Engineer: The binder covers a patch of strands and loops, including the N-terminal stretch, on a gamma-butyrobetaine hydroxylase-like N-terminal domain-containing protein from the Bacteroidota/Chlorobiota group.

The target is: MEPIEITKIDGDKLKITWLDGFVSVISLKDLRDNCPCASCQGEQVGFKKFEPLKLDVIKPGTYEIDSIEPVGNYAIQIIWKDGHDTGIYSFEYLRQVMEKFGTKI

The starting nanobody is: QVQLVESGGGLVQAGGSLRLSCAASGFTVSTDSMAWFRRAPGKEREFVAYIHGYGDRTEYTDSVKGRFTISRDHAKNTVSLQMNSLRPEDTAVYYCAKRSWGRLFLFLYWGQGTRVTVSA

Predicted starting complex, target first:
């Protein structure tokens, strides 16, 4: 199942329309918080589990999209304005995120 | 500039066949995902058929499975929709569409449409 339309709305949300007619809107914060890359998922290193660093200050651009690029026929890469570009959202994973954290419309 | 021009529409009796063609210019159909959508009078556009940008993988809405076939011709730079066993509910304007990446992320680029009328 594939997205056929991806647009930004209200300045802070992403609306995704899918080939099967499913439409959902997600906040950019929720989209970023569910980035699938290893560093965002808090990967365990060695025998010690590292807690994600919690900062009171968010880097500028963390929740702002610079661009979205296709990766083959199966994924998108989201490039954020804070320089984060390691998130490859497969269409399967993106659909799960939109169903779980998005608002259906 | 990207252009999509549909042709092959017309009037046909139920049970008949039509073949729609979409001539593409400004890009090659071999690497882009292409689709057919339709709009019946008084209704929203609905998905009909999809062909993926690489290989021959296709998808169809349930109501046309087994009756419609989407295909592409790399040499002619066209996408076609073979429509068999037509029914009155297939009456619509049929649009060829290209999935496009751009400034507003992902959108469909639409052709102007070709009318198909299926009489009982």
């Amino acid at each position: 199942m594939e997205p056929i339309e991806i647009t930004k709305i209200d300045g802070d949300k992403l609306k995704i329309t899918w080939l099967d007619g499913f439409v959902s809107v997600i906040s950019l914060k929720d989209l970023r918080d569910n980035c699938p890359c290893a560093s965002c998922q808090g990967e365990q290193v060695g025998f010690k589990k590292f807690e994600p660093l919690k900062l009171d200050v968010i880097k500028p651009g963390t929740y702002e999209i610079d661009s979205i690029e296709p990766v083959g026929n199966y994924a998108i890469q989201i490039i954020w304005k804070d320089g984060h570009d390691t998130g490859i959202y497969s269409f399967e994973y993106l659909r799960q995120v939109m169903e779980k954290f998005g608002t259906k419309i | 500039q990207v252009q999509l021009v549909e042709s092959g529409g017309g009037l046909v009796q139920a049970g008949g066949s039509l073949r729609l063609s979409c001539a593409a210019s400004g890009f090659t159909v071999s690497t882009d995902s292409m689709a057919w959508f339709r709009r019946a009078p008084g209704k929203e556009r609905e998905f009909v058929a999809y062909i993926h940008g690489y290989g021959d993988r296709t998808e169809y809405t349930d109501s046309v499975k087994g009756r419609f076939t989407i295909s592409r011709d790399h040499a002619k730079n066209t996408v076609s929709l073979q429509m068999n066993s037509l029914r009155p509910e297939d009456t619509a304007v049929y649009y060829c569409a290209k999935r496009s990446w751009g400034r507003l992320f992902l959108f469909l680029y639409w052709g102007q449409g070709t009318r198909v009328t299926v009489s009982a």

Analyst: Every structure here, and every gain, loss or tie, is computed rather than measured. Numbering runs sequentially along each chain, not by an antibody scheme, and residues are the binder's unless assigned to the target.

Engineer: True or false: changing Tyr50 to Arg in CDR2 leaves predicted binding about equal.

Analyst: False; it is predicted to be far worse. Tyr50 hydrogen-bonds to target Glu2 and rests against target Leu19, whereas the mutant has no reliable placement. Arginine could pair with glutamate, but apparently cannot replace the ring.

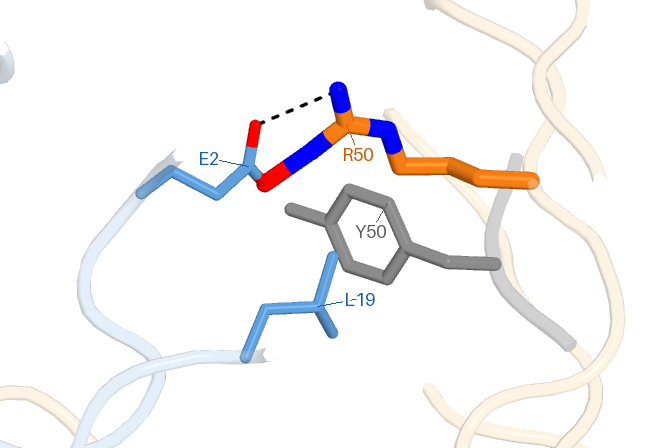
Tyr50 to Arg beside target Glu2 and Leu19, with the old side chain gray, the new orange and target residues blue. These views use one predicted model apiece and draw its polar contacts as dashes; a bond that most other predictions lack is treated as absent in the text.

Engineer: Tag the CDR3 mutant with Phe105 to Tyr and Phe107 to Lys: better, worse or tie?

Analyst: Better in the predictions, so it becomes the working design. Phe105's broad contacts, including target Ile6, Leu14 and Ile68, shrink to a graze of Ile6, while position 107 stays peripheral. However, Arg103 gains a salt bridge to target Asp66, a hydrogen bond to its backbone and contact with target Ser67. The loop may settle differently, though neither substitution can be credited alone.

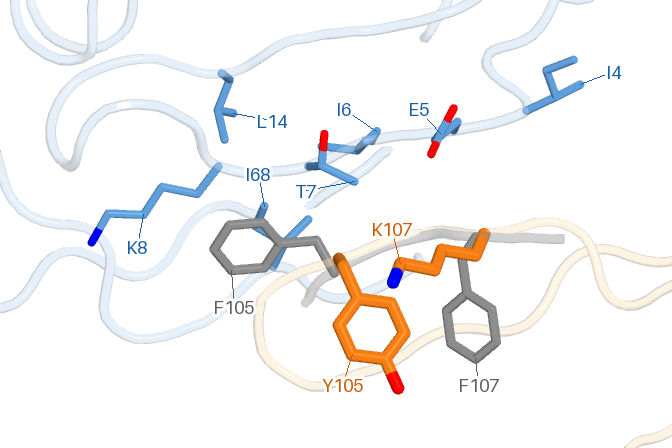
Phe105 to Tyr and Phe107 to Lys near target Ile4, Ile6, Thr7 and Ile68.

Engineer: Is Arg57 to Lys in CDR2 likely to strengthen binding?

Analyst: No, it is predicted to be neutral, and Arg57 stays. Its starting salt bridge to target Glu2 has already faded to a light touch, so lysine's lack of steady contact probably costs little.

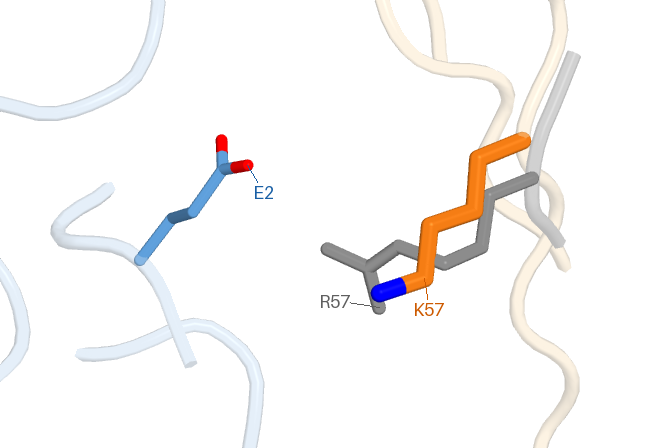
Arg57 to Lys near target Glu2.

Engineer: Claim: with Arg99 to Thr and Lys107 to Glu in CDR3, modelled binding matches the working design's. True or false?

Analyst: False; it is modelled as worse. Position 99 trades its salt bridge with target Glu2 for packing against target Ile4, which Glu107 only brushes. Making the loop more negative may suit this acidic patch poorly.

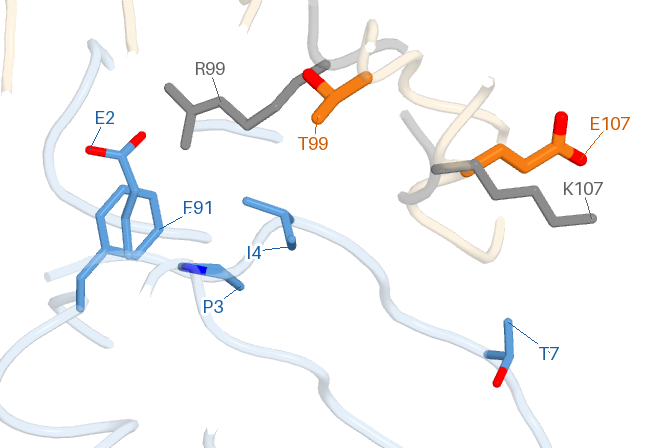
Arg99 to Thr and Lys107 to Glu near target Glu2, Ile4 and Thr7.

Engineer: Better, worse or tie for His52 to Tyr and Gly53 to Ala in CDR2, with Arg99 to Leu?

Analyst: Better, as computed, and all three carry forward. Tyr52 keeps histidine's hydrogen bond to target Glu2 and reaches target Asn73, which position 53 still skims. Leu99 gives up the salt bridge to lie against target Ile4, and Tyr50 loses its hydrogen bond. Trp101 and Leu108 gain contacts with target Ile6 and Glu5, respectively. These shifts do not reveal which substitution helps.

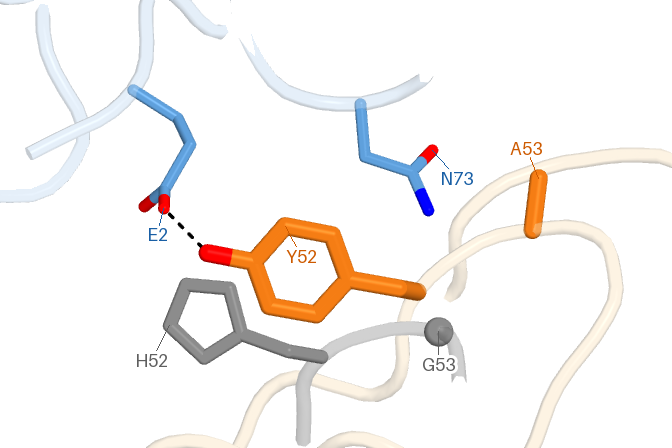
His52 to Tyr and Gly53 to Ala beside target Glu2 and Asn73.

Engineer: Should Leu99 to Ala strengthen binding?

Analyst: No, it is expected to weaken it. Alanine hardly reaches target Ile4, and the lost packing seems to outweigh Tyr50's restored hydrogen bond and Trp101's added contact with target Ile68.

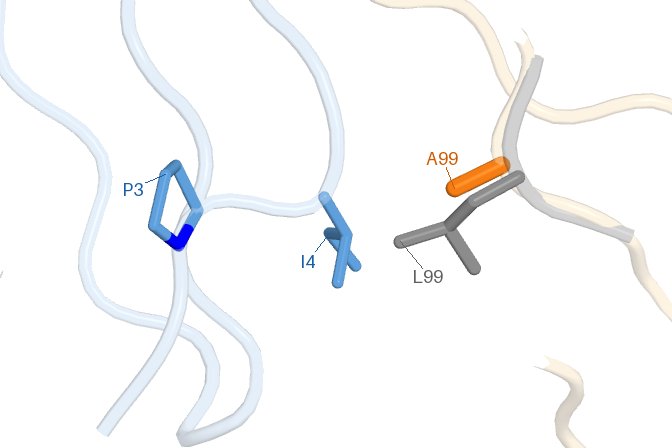
Leu99 to Ala beside target Pro3 and Ile4.

Engineer: True or false: Tyr52 to His, with Leu104 to Lys and Leu106 to Arg in CDR3, gives a tie.

Analyst: False; predicted binding is far worse, with no dependable bound arrangement. Leu104 normally meets target Ile65. Leu106 lies along target Pro3 through Ile6, pairing backbones with that isoleucine. Charges probably fit poorly against these largely nonpolar partners, though His52 may contribute.

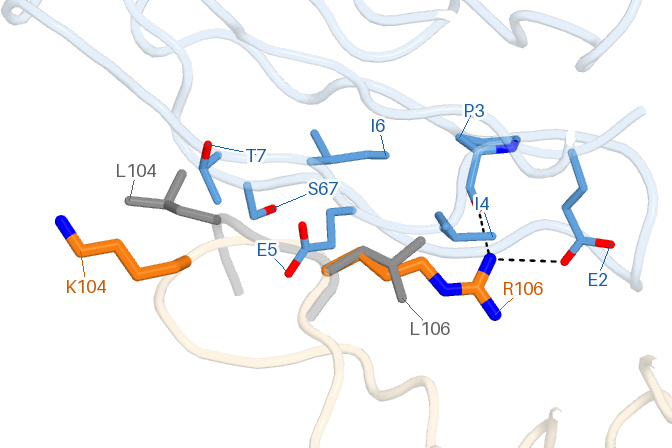
Leu104 to Lys and Leu106 to Arg near target Pro3 through Ile6 and Ser67.

Engineer: How would you tag Leu106 to Phe with Leu108 to Tyr?

Analyst: Far worse by prediction, and the mutant cannot be placed with confidence. Both leucines contact target Ile4 and Glu5, where aromatic rings may be too bulky.

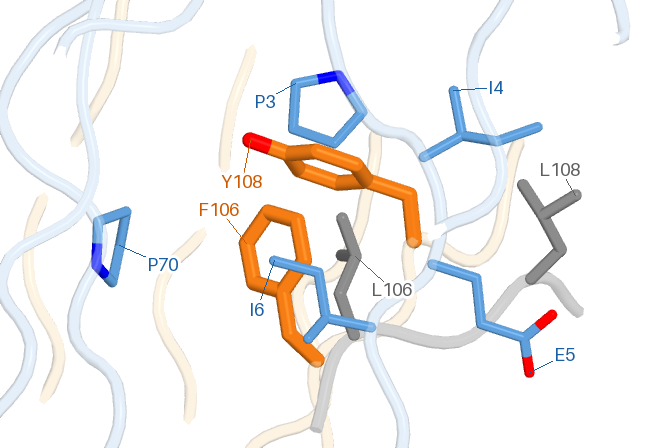
Leu106 to Phe and Leu108 to Tyr along target Pro3 through Ile6.

Engineer: Is Ala53 to Thr likely to help?

Analyst: No, computed binding weakens. Both side chains merely graze target Asn73, so the contacts do not explain the loss.

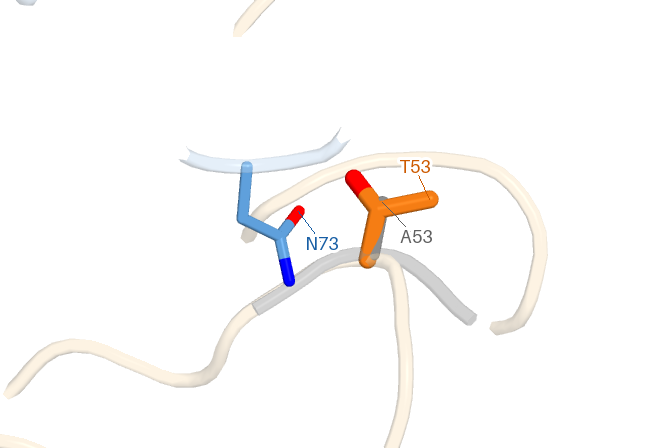
Ala53 to Thr beside target Asn73.

Engineer: Claim: Tyr52 to Phe, Arg103 to Leu and Leu104 to Tyr together make little difference. True?

Analyst: False; modelled binding is much poorer and the placement uncertain. Phenylalanine lacks the hydroxyl for target Glu2, leucine cannot form a salt bridge with target Asp66, and tyrosine adds bulk beside target Ile65. Any of these could matter.

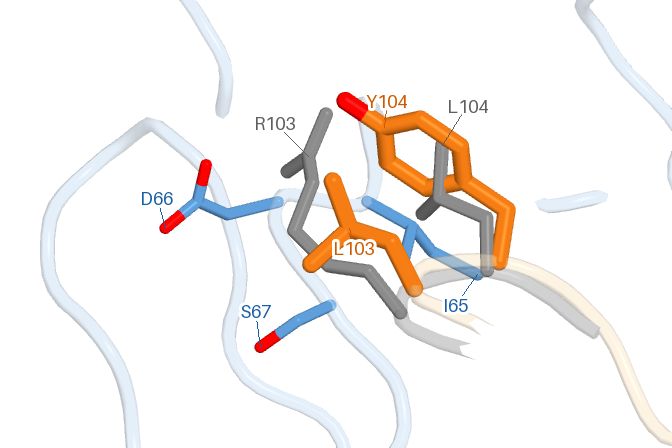
Arg103 to Leu and Leu104 to Tyr beside target Ile65, Asp66 and Ser67.

Engineer: Better, worse or tie for Lys107 to Tyr?

Analyst: Far worse in the predictions, with no convincing complex. Lys107 only brushes target Ile4, Glu5 and Thr7, so direct contacts offer little explanation. Its charge or its preference for water may matter.

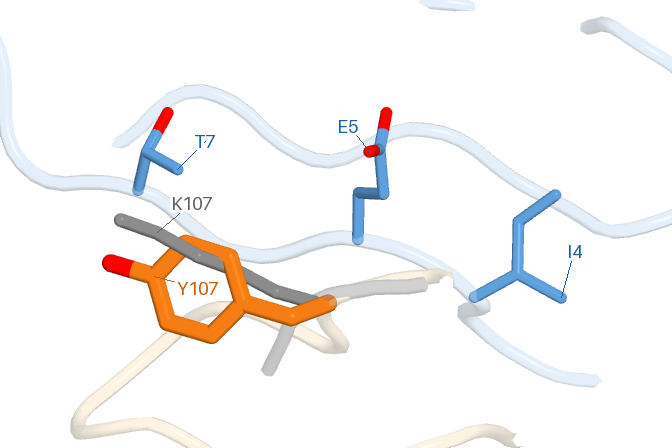
Lys107 to Tyr, overlaid on the working design's pose, near target Ile4, Glu5 and Thr7.

Engineer: Would reverting Tyr52 to His and Leu99 to Arg strengthen binding?

Analyst: No, it is predicted to weaken it. Target Glu2 regains the Arg99 salt bridge and Tyr50 hydrogen bond. However, position 52 leaves target Asn73, Trp101 leaves target Ile6 and Leu108 leaves target Glu5. This pair alone cannot show which substitution is costly.

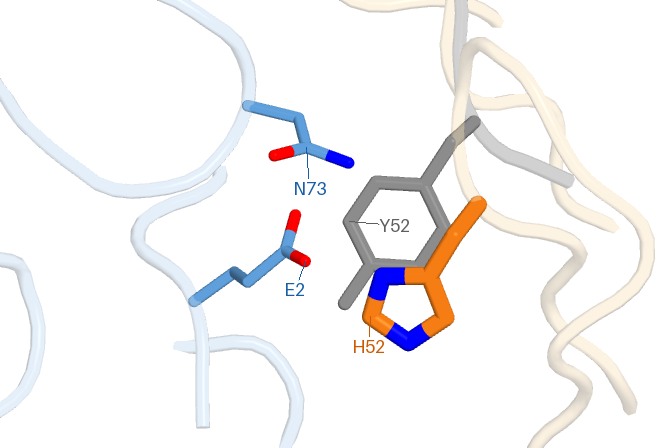
Tyr52 to His beside target Glu2 and Asn73.

Engineer: True or false: Leu106 to Phe alone ties with the working design.

Analyst: False; expected binding falls sharply, and no reliable fit emerges. The ring may crowd target Pro3 through Ile6 and disturb the backbone hydrogen bond that leucine makes there.

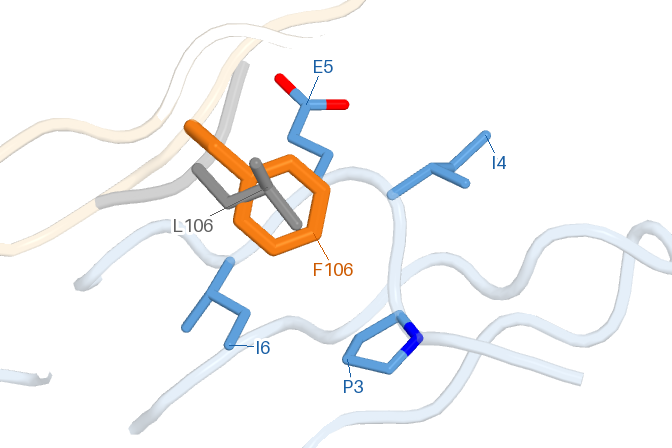
Leu106 to Phe along target Pro3 through Ile6.

Engineer: Which tag fits Tyr52 to Phe with Tyr105 to Phe?

Analyst: Far worse, as modelled, without a trustworthy placement. Each loses only a hydroxyl. Tyr52's hydrogen bond to target Glu2 is one suspect, but Tyr105, despite scarcely touching target Ile6, may influence the loop's shape.

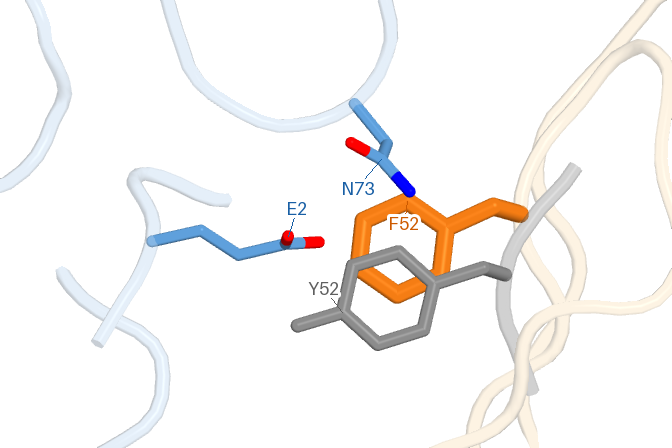
Tyr52 to Phe beside target Glu2 and Asn73.

Engineer: Are Ala53 to Gly, Leu104 to Ile and Leu106 to Ile likely to help together?

Analyst: No, predicted binding is far weaker and the geometry unresolved. Isoleucine branches nearer the backbone, which might spoil the leucines' fit against target Ile65 and Pro3 through Ile6. Glycine may also loosen CDR2.

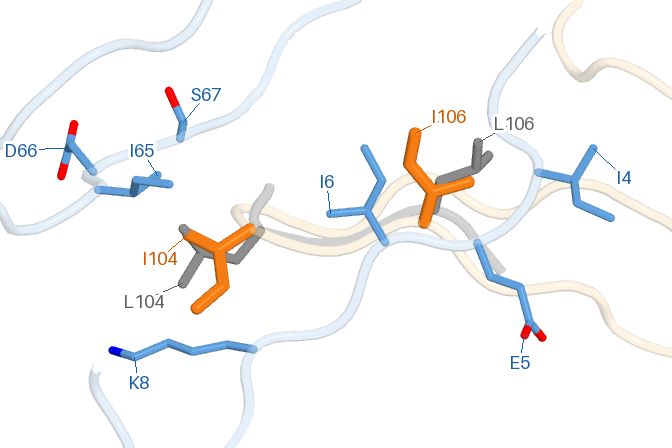
Leu104 to Ile and Leu106 to Ile near target Ile4, Ile6 and Ile65.

Engineer: Claim: the mutant with Tyr52 to Lys, Ala53 to Tyr and Leu106 to Phe fares about equally. True or false?

Analyst: False; it is computed to bind far worse, with no credible position on the target. Phe106 is already damaging alone, so this says little about the two substitutions near target Glu2 and Asn73.

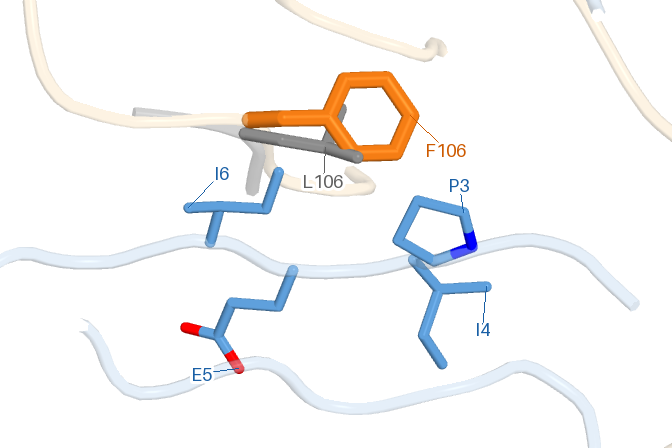
Leu106 to Phe beside target Pro3, Ile4, Glu5 and Ile6.

Engineer: Better, worse or tie for Leu99 to Arg alone?

Analyst: Better by prediction, and it is kept. Arg99 replaces leucine's packing against target Ile4 with a salt bridge to target Glu2 and a hydrogen bond to target Pro3's backbone. Ser33 in CDR1 and Tyr50 also gain hydrogen bonds to that glutamate. This network apparently outweighs the loss of Tyr52's hydrogen bond, its contact with target Asn73, and Phe37's with target Ile4. The earlier double reversion differs only in having His52, so tyrosine is favored there.

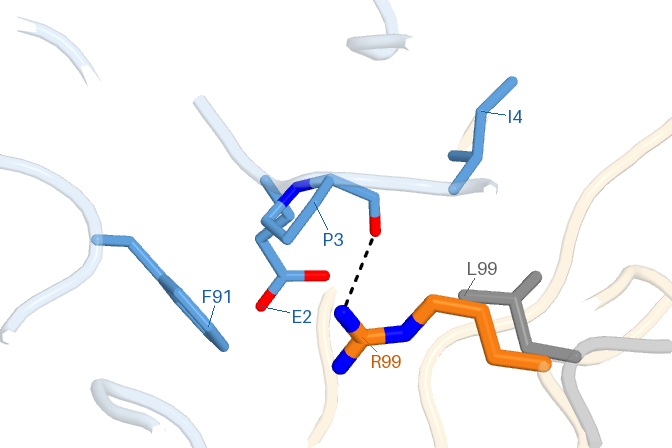
Leu99 to Arg near target Glu2, Pro3, Ile4 and Phe91.

Engineer: Which design is best overall?

Analyst: The one carrying His52 to Tyr, Gly53 to Ala, Phe105 to Tyr and Phe107 to Lys, with the original Arg99 restored. It is predicted to bind far better than the start, with a confidently modelled interface.

Its sequence is: QVQLVESGGGLVQAGGSLRLSCAASGFTVSTDSMAWFRRAPGKEREFVAYIYAYGDRTEYTDSVKGRFTISRDHAKNTVSLQMNSLRPEDTAVYYCAKRSWGRLYLKLYWGQGTRVTVSA

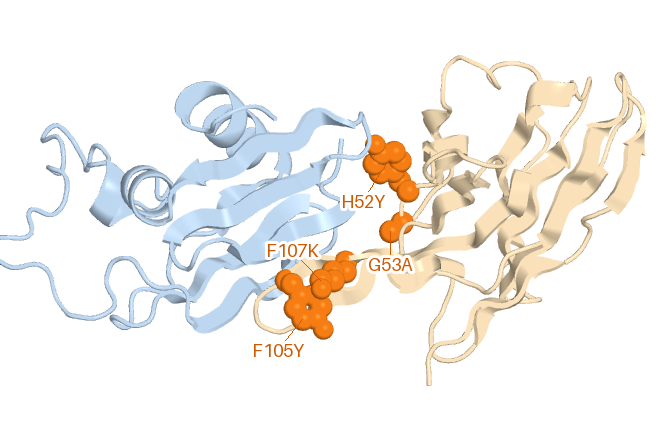
The final complex, with the target pale blue, the binder pale orange and side chains that differ from the start as orange spheres.

Engineer: What does this target want from a binder?

Analyst: The predictions favor surrounding target Glu2 with Arg99's positive charge, hydroxyls from Ser33 and Tyr50, and Tyr52's ring, while Arg103 pairs with target Asp66. Nonpolar side chains carry much of the rest: Leu106 along target Pro3 through Ile6, Leu108 on target Ile4, Leu104 on target Ile65, and Trp101 against target Ile6, Pro70 and Ile76.

They also favor keeping Ala53, Tyr105 and Lys107 despite their sparse contacts. They argue against arginine at 50, threonine at 53, alanine at 99, phenylalanine at 106 and tyrosine at 107, each of which lowers predicted binding on its own.